A minibinder against a DUF4440 domain protein

The target is a DUF4440 domain-containing protein from Streptomycetaceae, and the sequence used may represent a single domain of it.

Target sequence: MSALMERLTAWAAAERSGDAAALDGLLHQEFRGVGPFGFVLDREQWLRRFADGLHYSEFAFTSDFDIREVTGTAVVIGTQVQSGSYQGRPTDGSFRVTLILTGGPQWRLLGAHLSLRTPPAAPAAAS

The starting design is a 63-residue minibinder: EPYGGFRSRADLEREIERLGRAYIRAELEQVRGASPEERRRVRDAALDRHIAQIKIEAGHLLD

The two are predicted to dock like this:
Amino acid sequence: MSALMERLTAWAAAERSGDAAALDGLLHQEFRGVGPFGFVLDREQWLRRFADGLHYSEFAFTSDFDIREVTGTAVVIGTQVQSGSYQGRPTDGSFRVTLILTGGPQWRLLGAHLSLRTPPAAPAAAS
Amino acid sequence: EPYGGFRSRADLEREIERLGRAYIRAELEQVRGASPEERRRVRDAALDRHIAQIKIEAGHLLD
């Protein structure tokens, strides 16, 4: 498994477990995140989500395309599928995600940009 | 700017409600042929999920 794939795996695990300390070690100092509804969070705001009540019971990321790597920067486009709650409300969803990592081979997330996808297929998608 | 470019808490809350409802129509299209009760359940569940996600990404602006 490449160093980049190890970082992506570690990122998804930190998000899934709500481990802000682990996530802190994966984010670039200048990290910015954009949620699927278009609000921009800085590094501290992104890290604070779990303390504010975000809890995942499922979190999976799957790359949808070849990872593009150019001169110590990587861009990953994939699908994030999640289940959980935020302050008593369900957070189940499926989002398109662009991740930008920099500083290879150590790799840190410089950005995460989520967008709504075409609404997920009804249960028949499992067929 | 304490509300992320909005002039007041009330303006931000209004935008959160607008965004929460804006994407429900797309989800309801997927159940266009379903009963009124089923469509209502889908709408209410979608609204709940959208508001939660918006609060995750914008709730810090409501402090």
């Amino acid at each position: 498994m490449s160093a980049l794939m190890e970082r992506l795996t570690a990122w998804a695990a930190a998000e899934r477990s709500g481990d802000a300390a682990a996530l802190d070690g994966l984010l670039h100092q200048e990290f910015r995140g954009v949620g699927p509804f278009g609000f921009v969070l800085d590094r501290e705001q992104w890290l604070r989500r779990f303390a504010d009540g975000l809890h995942y019971s499922e979190f999976a990321f799957t790359s949808d395309f070849d990872i593009r790597e150019v001169t110590g920067t990587a861009v990953v486009i994939g699908t994030q599928v999640q289940s959980g709650s935020y302050q008593g409300r369900p957070t189940d969803g499926s989002f398109r995600v662009t991740l930008i990592l920099t500083g290879g081979p150590q790799w840190r997330l410089l950005g995460a940009h989520l967008s709504l996808r075409t609404p997920p297929a009804a249960p028949a998608a499992a067929s | 700017e304490p509300y992320g470019g909005f002039r007041s808490r009330a303006d931000l809350e209004r935008e959160i409600e607008r965004l929460g409802r804006a994407y429900i129509r797309a989800e309801l299209e997927q159940v266009r042929g379903a009963s009124p009760e089923e469509r209502r359940r889908v709408r209410d569940a979608a609204l709940d999920r959208h508001i939660a996600q918006i609060k995750i990404e914008a709730g810090h602006l409501l402090d």

The site centers on a stretch of target strand and loop running from Gly35 to Leu41, which presents the aromatic rings of Phe37 and Phe39. It also takes in helical residues Gln45 and Arg49, strand residues Tyr86 and Leu116, and a loop bearing Arg89, Pro90 and Asp92.

The binder's second helix supplies most of the starting contacts, including hydrogen bonds from its Glu57 to the target backbone at Phe37, Gly38 and Phe39. The first helix adds Leu12, Leu19 and Tyr23. All structures and binding outcomes described here are computed, and none has been tested by experiment.

1. The modeled complex suggests that Asp48Glu, versus the starting design, leaves binding essentially unchanged. The binder's Asp48, on the second helix, lies against target Arg89 and Pro90 and forms a salt bridge with the arginine. Glutamate keeps the charge and touches both residues, but the longer side chain no longer makes the bridge. Elsewhere, binder His60 gains contact with target Leu41, and binder Ile51 loses contact with target Arg89. The starting design remains the running best.

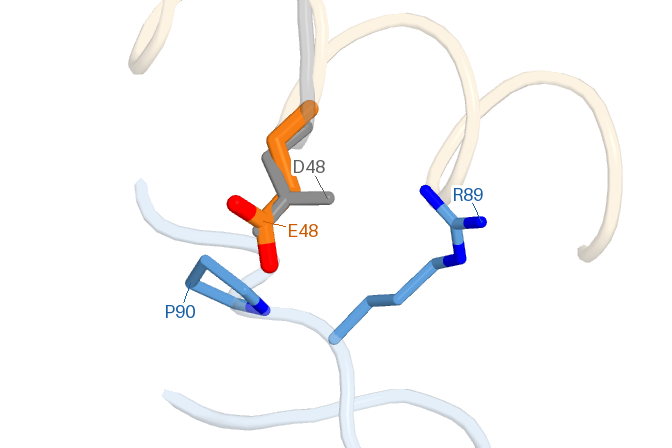
Asp48Glu beside target Arg89 and Pro90, with the old side chain in gray, the new one in orange and target residues in blue. These views use one predicted model apiece and draw its polar contacts as dashes; the description keeps to bonds found in a majority of the models.

2. The predicted verdict on Glu1Asp is about the same binding. The position lies in a loop at the binder's amino terminus, where neither acid makes lasting contact with the target. Shortening a side chain there while keeping its charge presumably leaves the interface undisturbed, and the edit is not kept.

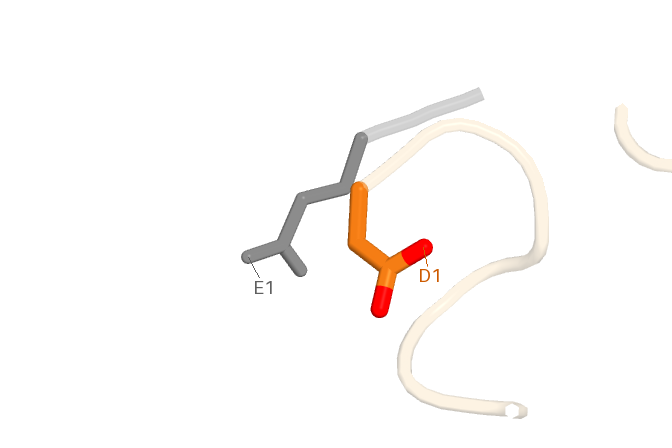
Glu1Asp, with no target residue near enough to be drawn.

3. The Lys55Arg change is predicted to be neutral for binding. On the binder's second helix, lysine and arginine both rest against target Tyr86, although binder Ile51 loses its contact with target Arg89 in the variant. Each offers a long, flexible chain ending in a positive charge, a suitable partner for an aromatic ring, which may explain why they are interchangeable here. Lys55 stays.

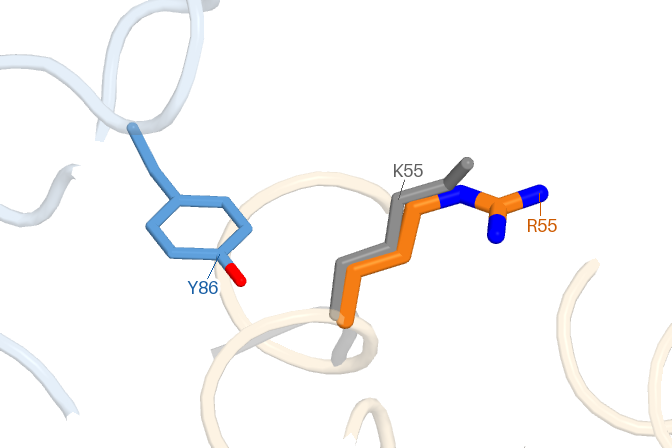
Lys55Arg beside target Tyr86.

4. Modeling suggests that Tyr23Val, versus the running best, loosens binding. The binder's Tyr23 extends from the first helix to target Phe37 and Leu116. Valine still reaches both, so the difference probably lies in the quality of the fit: a small branched group covers less of this nonpolar patch than a ring does. Tyr23 is retained.

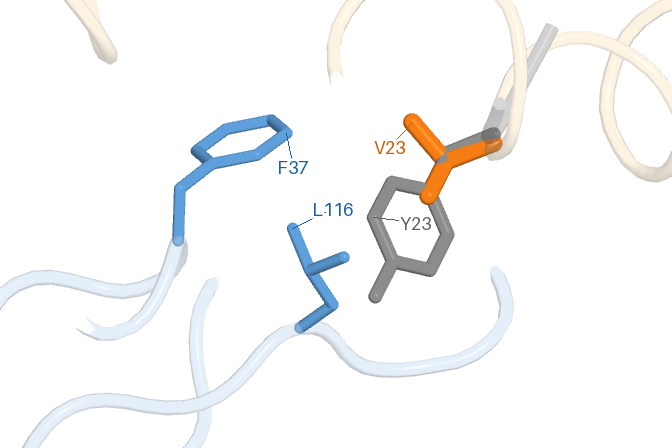
Tyr23Val beside target Phe37 and Leu116.

5. The computed verdict on Gln53Lys is reduced binding. The binder's Gln53, on the second helix, touches target Pro36, Phe37 and Phe95 and forms a hydrogen bond with target Gln82. Of these partners lysine keeps only Phe95, turning instead to target Thr91 and a hydrogen bond with the backbone of Asp92. Binder Ile56 also gains Thr91, but binder Arg49, His50 and Ile51 lose their contacts with target Asp92, Phe37 and Arg89, respectively. The new interactions apparently do not repay the retreat from Pro36 and Phe37, and the edit is dropped.

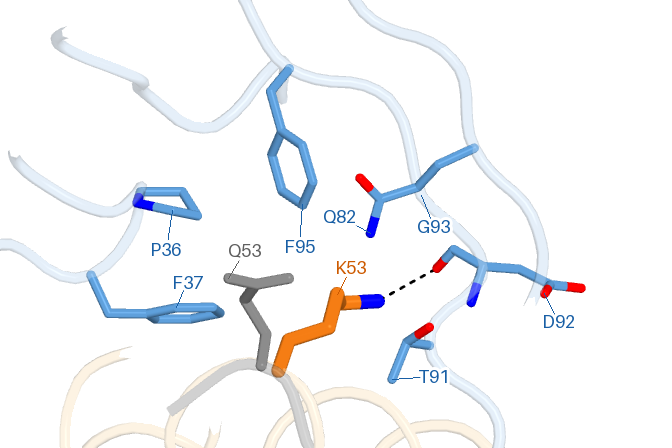
Gln53Lys among target Pro36, Phe37, Gln82, Thr91, Asp92 and Phe95.

6. The Ile54Tyr change is predicted to hurt binding severely. The binder's Ile54 sits on the second helix against target Phe37. With tyrosine in its place, the model cannot settle on a reliable arrangement of the complex, so no new contacts can be described. The longer, rigid ring may not fit the space that isoleucine occupies. Ile54 stays.

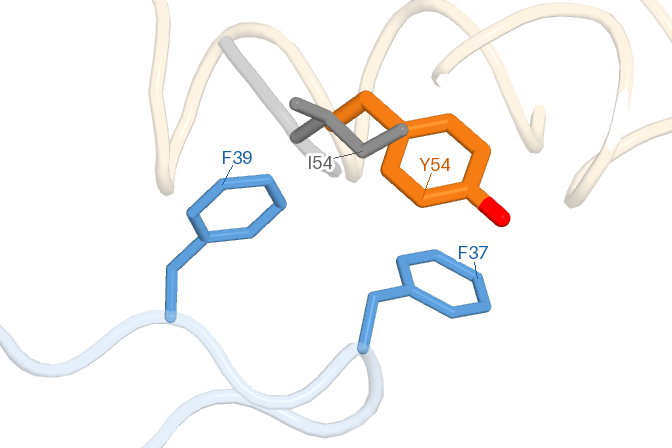
Ile54Tyr with target Phe37 and Phe39.

7. The model indicates that Asp48Ala makes little difference to binding. Alanine gives up the salt bridge with target Arg89 and only grazes Pro90, and binder Ile51 again loses contact with Arg89. Taken with the glutamate variant, this implies that the bridge contributes little, perhaps because water competes for both charges. The running best is unchanged.

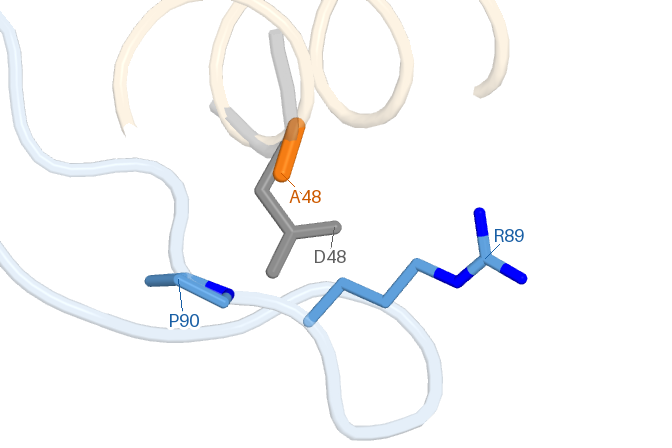
Asp48Ala near target Arg89 and Pro90.

8. The predicted verdict on Ala58Thr is improved binding. Both residues meet target Phe39 from the binder's second helix, and the larger threonine plausibly fills the space beside the ring more fully. Other contacts shift as well: binder Leu19 reaches target Phe37, and binder His60 reaches target Leu41. Meanwhile, binder Gln53 loses target Phe95 and its hydrogen bond to Gln82, and binder Ile56 loses target Leu54, so these interactions appear dispensable. The variant becomes the running best, and Thr58 is carried forward.

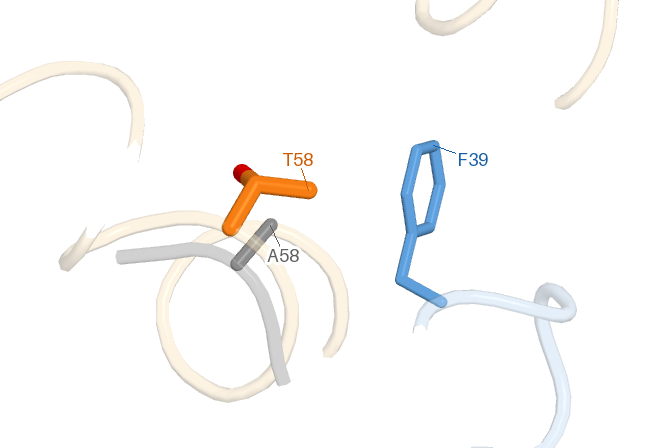
Ala58Thr beside target Phe39.

9. The Tyr23Glu change is computed to hurt binding. Glutamate still touches target Phe37 and Leu116, but it brings a charge to a nonpolar patch. Binder Leu12 loses target Phe39, while binder Gln53 and Ile56 regain target Phe95 and Leu54, respectively. Since valine also falls short here, the likeliest common cause is the loss of the broad aromatic surface. Tyr23 is retained.

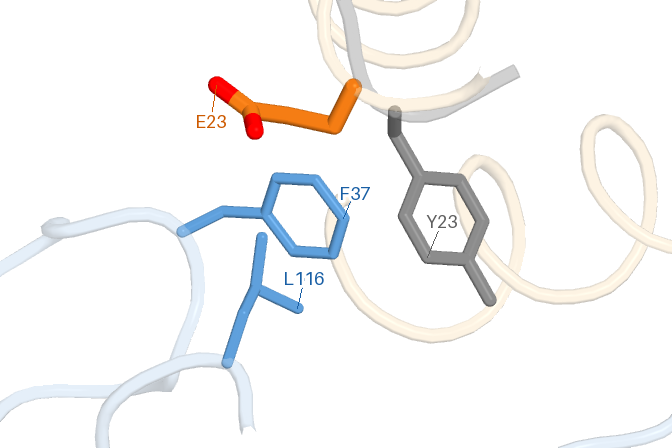
Tyr23Glu beside target Phe37 and Leu116.

10. The modeled complex suggests that Ile56Thr, versus the running best, greatly loosens binding. From the second helix, the binder's Ile56 touches both target Arg49 and Tyr86, whereas the smaller, more polar threonine reaches only Tyr86. Binder Leu19, Asp48 and Ile51 lose target Phe37, Pro90 and Arg89, respectively, and binder Lys55 comes close to the like charge of Arg89. Binder Gln53 recovers target Phe95 and the hydrogen bond to Gln82, but this does not rescue the variant. Isoleucine's nonpolar bulk seems to help seat the helix, and it stays.

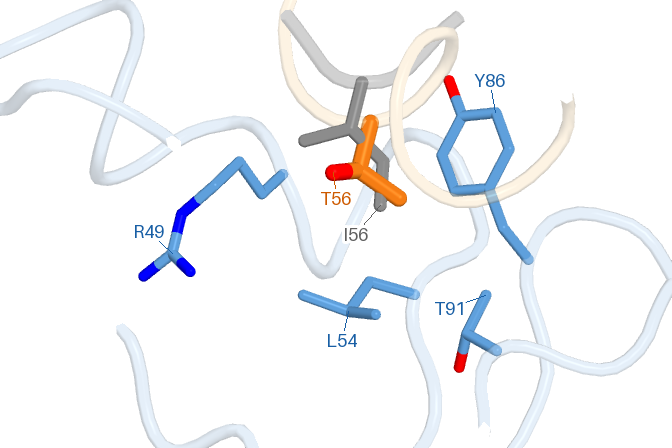
Ile56Thr among target Arg49, Leu54, Tyr86 and Thr91.

11. The modeled verdict on Lys55Ile is sharply reduced binding. Isoleucine keeps contact with target Tyr86, but binder Leu19, Ile51 and Ile54 lose target Phe37, Arg89 and Phe39, respectively. Arginine is tolerated at this position, so length, flexibility or positive charge may be what the tyrosine favors, though the variants do not separate these properties. The edit is not kept.

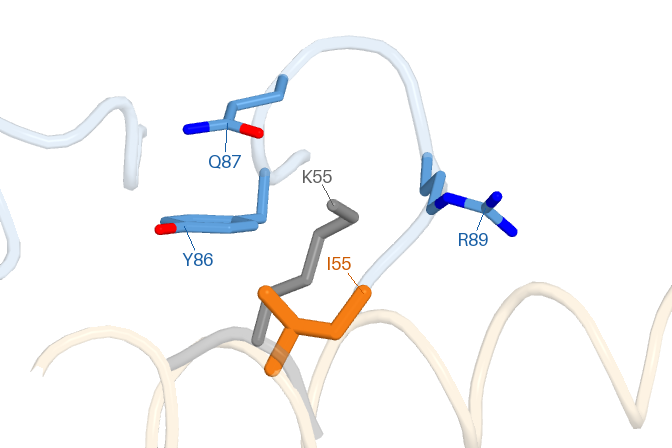
Lys55Ile near target Tyr86, Gln87 and Arg89.

12. The Gln30Ala change is expected to hurt binding. The binder's Gln30, on the first helix, only brushes target Pro119, and alanine makes similarly faint contact with target Pro120 and Ala122. These local contacts hardly explain the result. Farther away, binder Leu12 and Ile54 lose target Phe39 and binder Leu19 loses target Phe37, which hints at an indirect effect on the fit. Binder Gln53 regains target Phe95 and binder Asp63 forms a salt bridge with target Arg48, apparently without making up the difference. Gln30 stays.

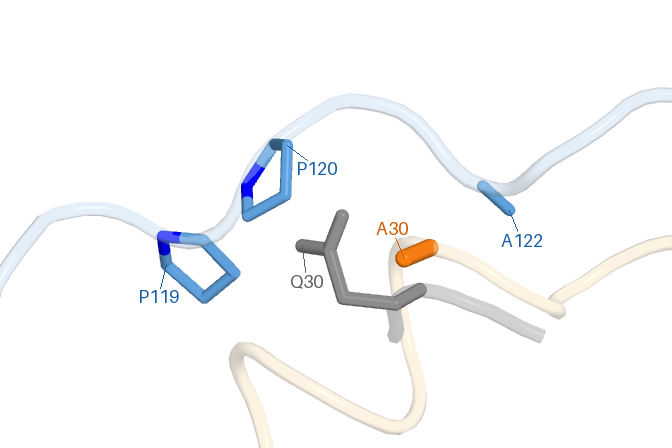
Gln30Ala near target Pro119, Pro120 and Ala122.

13. Modeling suggests that Ile16Leu loosens binding by a wide margin. The binder's Ile16, on the first helix, just grazes target Phe39, while leucine makes fuller contact with it. However, binder Leu12 and Ile54 both lose that ring, even as binder Gln53 and Ile56 regain target Phe95 and Leu54. Leucine's different branching may crowd its neighbors around Phe39, although the contacts do not fully account for so large a drop. Ile16 is retained.

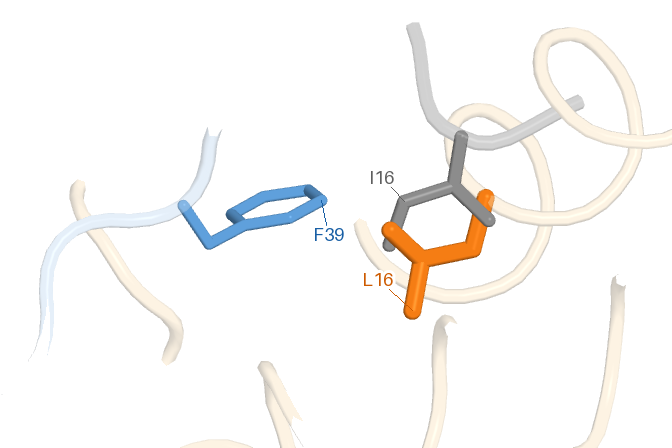
Ile16Leu beside target Phe39.

14. The computed verdict on His50Phe is improved binding. At this position on the binder's second helix, both rings lie against target Phe37. Phenylalanine is a little larger and lacks histidine's polar nitrogens, so it probably makes a better partner for the nonpolar ring and is easier to shield from water. The gain comes despite binder Leu19 losing its contact with Phe37. The variant, carrying both Phe50 and Thr58, becomes the running best.

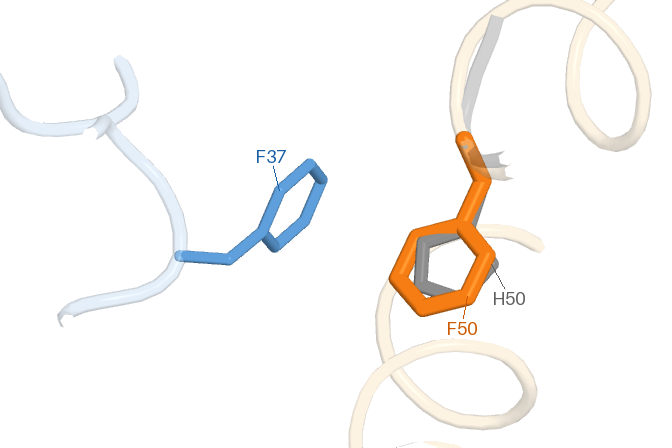
His50Phe beside target Phe37.

15. The Glu29Tyr change is predicted to be neutral for binding. The binder's Glu29, on the first helix, makes only glancing contact with target Ala121, while tyrosine reaches target Pro123. Aromatic rings often pair well with proline, but this one lies near the target's carboxyl terminus, where the chain may be too mobile to offer much. The edit is not kept.

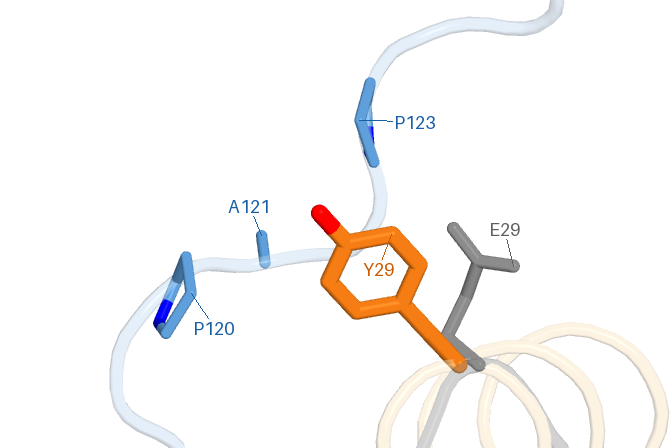
Glu29Tyr near target Pro120, Ala121 and Pro123.

16. The modeled complex suggests that Glu29Ala, versus the running best, does not appreciably change binding. The faint contact with target Ala121 disappears, and alanine finds no lasting partner. With acidic, aromatic and small side chains all faring alike, binder position 29 appears to contribute little. Glu29 stays.

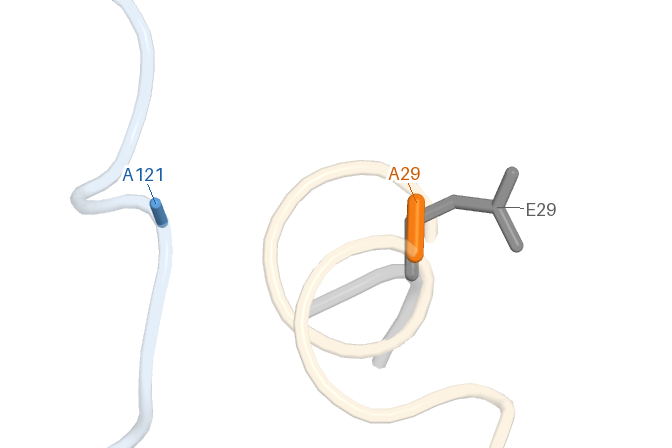
Glu29Ala near target Ala121.

The best design overall is that of variant 14, His50Phe + Ala58Thr relative to the start. It is predicted to bind far better than the starting design, and its interface is modeled with confidence.

Final sequence: EPYGGFRSRADLEREIERLGRAYIRAELEQVRGASPEERRRVRDAALDRFIAQIKIETGHLLD

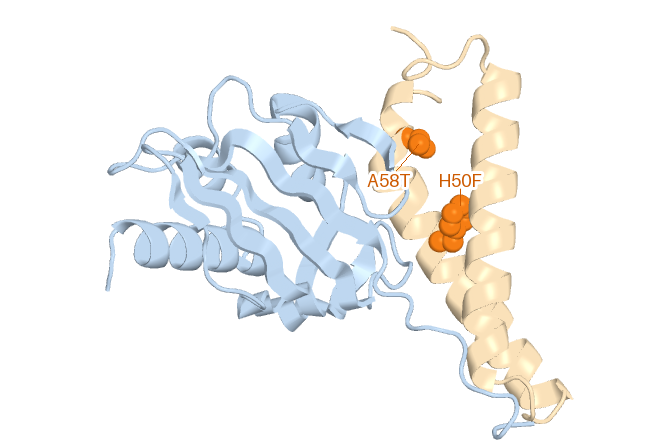
The whole final complex, with the target in pale blue, the binder in pale orange and the side chains that differ from the start as orange spheres.

The predictions favor a binder that closely surrounds target Phe37 and Phe39. Around Phe37, they favor aromatic side chains at binder positions 23 and 50, glutamine over lysine at 53, and isoleucine over tyrosine at 54. Around Phe39, they favor threonine over alanine at binder position 58 and isoleucine over leucine at 16. Binder Leu12 and Leu19 also touch Phe39, and binder Glu57 keeps its hydrogen bonds to the target backbone, but these positions are never varied and their importance is untested.

At target Tyr86, the predictions favor lysine or arginine at binder position 55 and the nonpolar bulk of isoleucine at 56, which also reaches target Arg49. Binder positions 1, 29 and 48 tolerate the replacements tried, whereas Gln30 is better kept despite its faint contact. The changes to avoid are a small or acidic residue at binder position 23, a large ring at 54, a short branched residue at 55 and a smaller polar one at 56. In these models, a new hydrogen bond or salt bridge does not appear to compensate for a poorer fit around the target's two phenylalanines.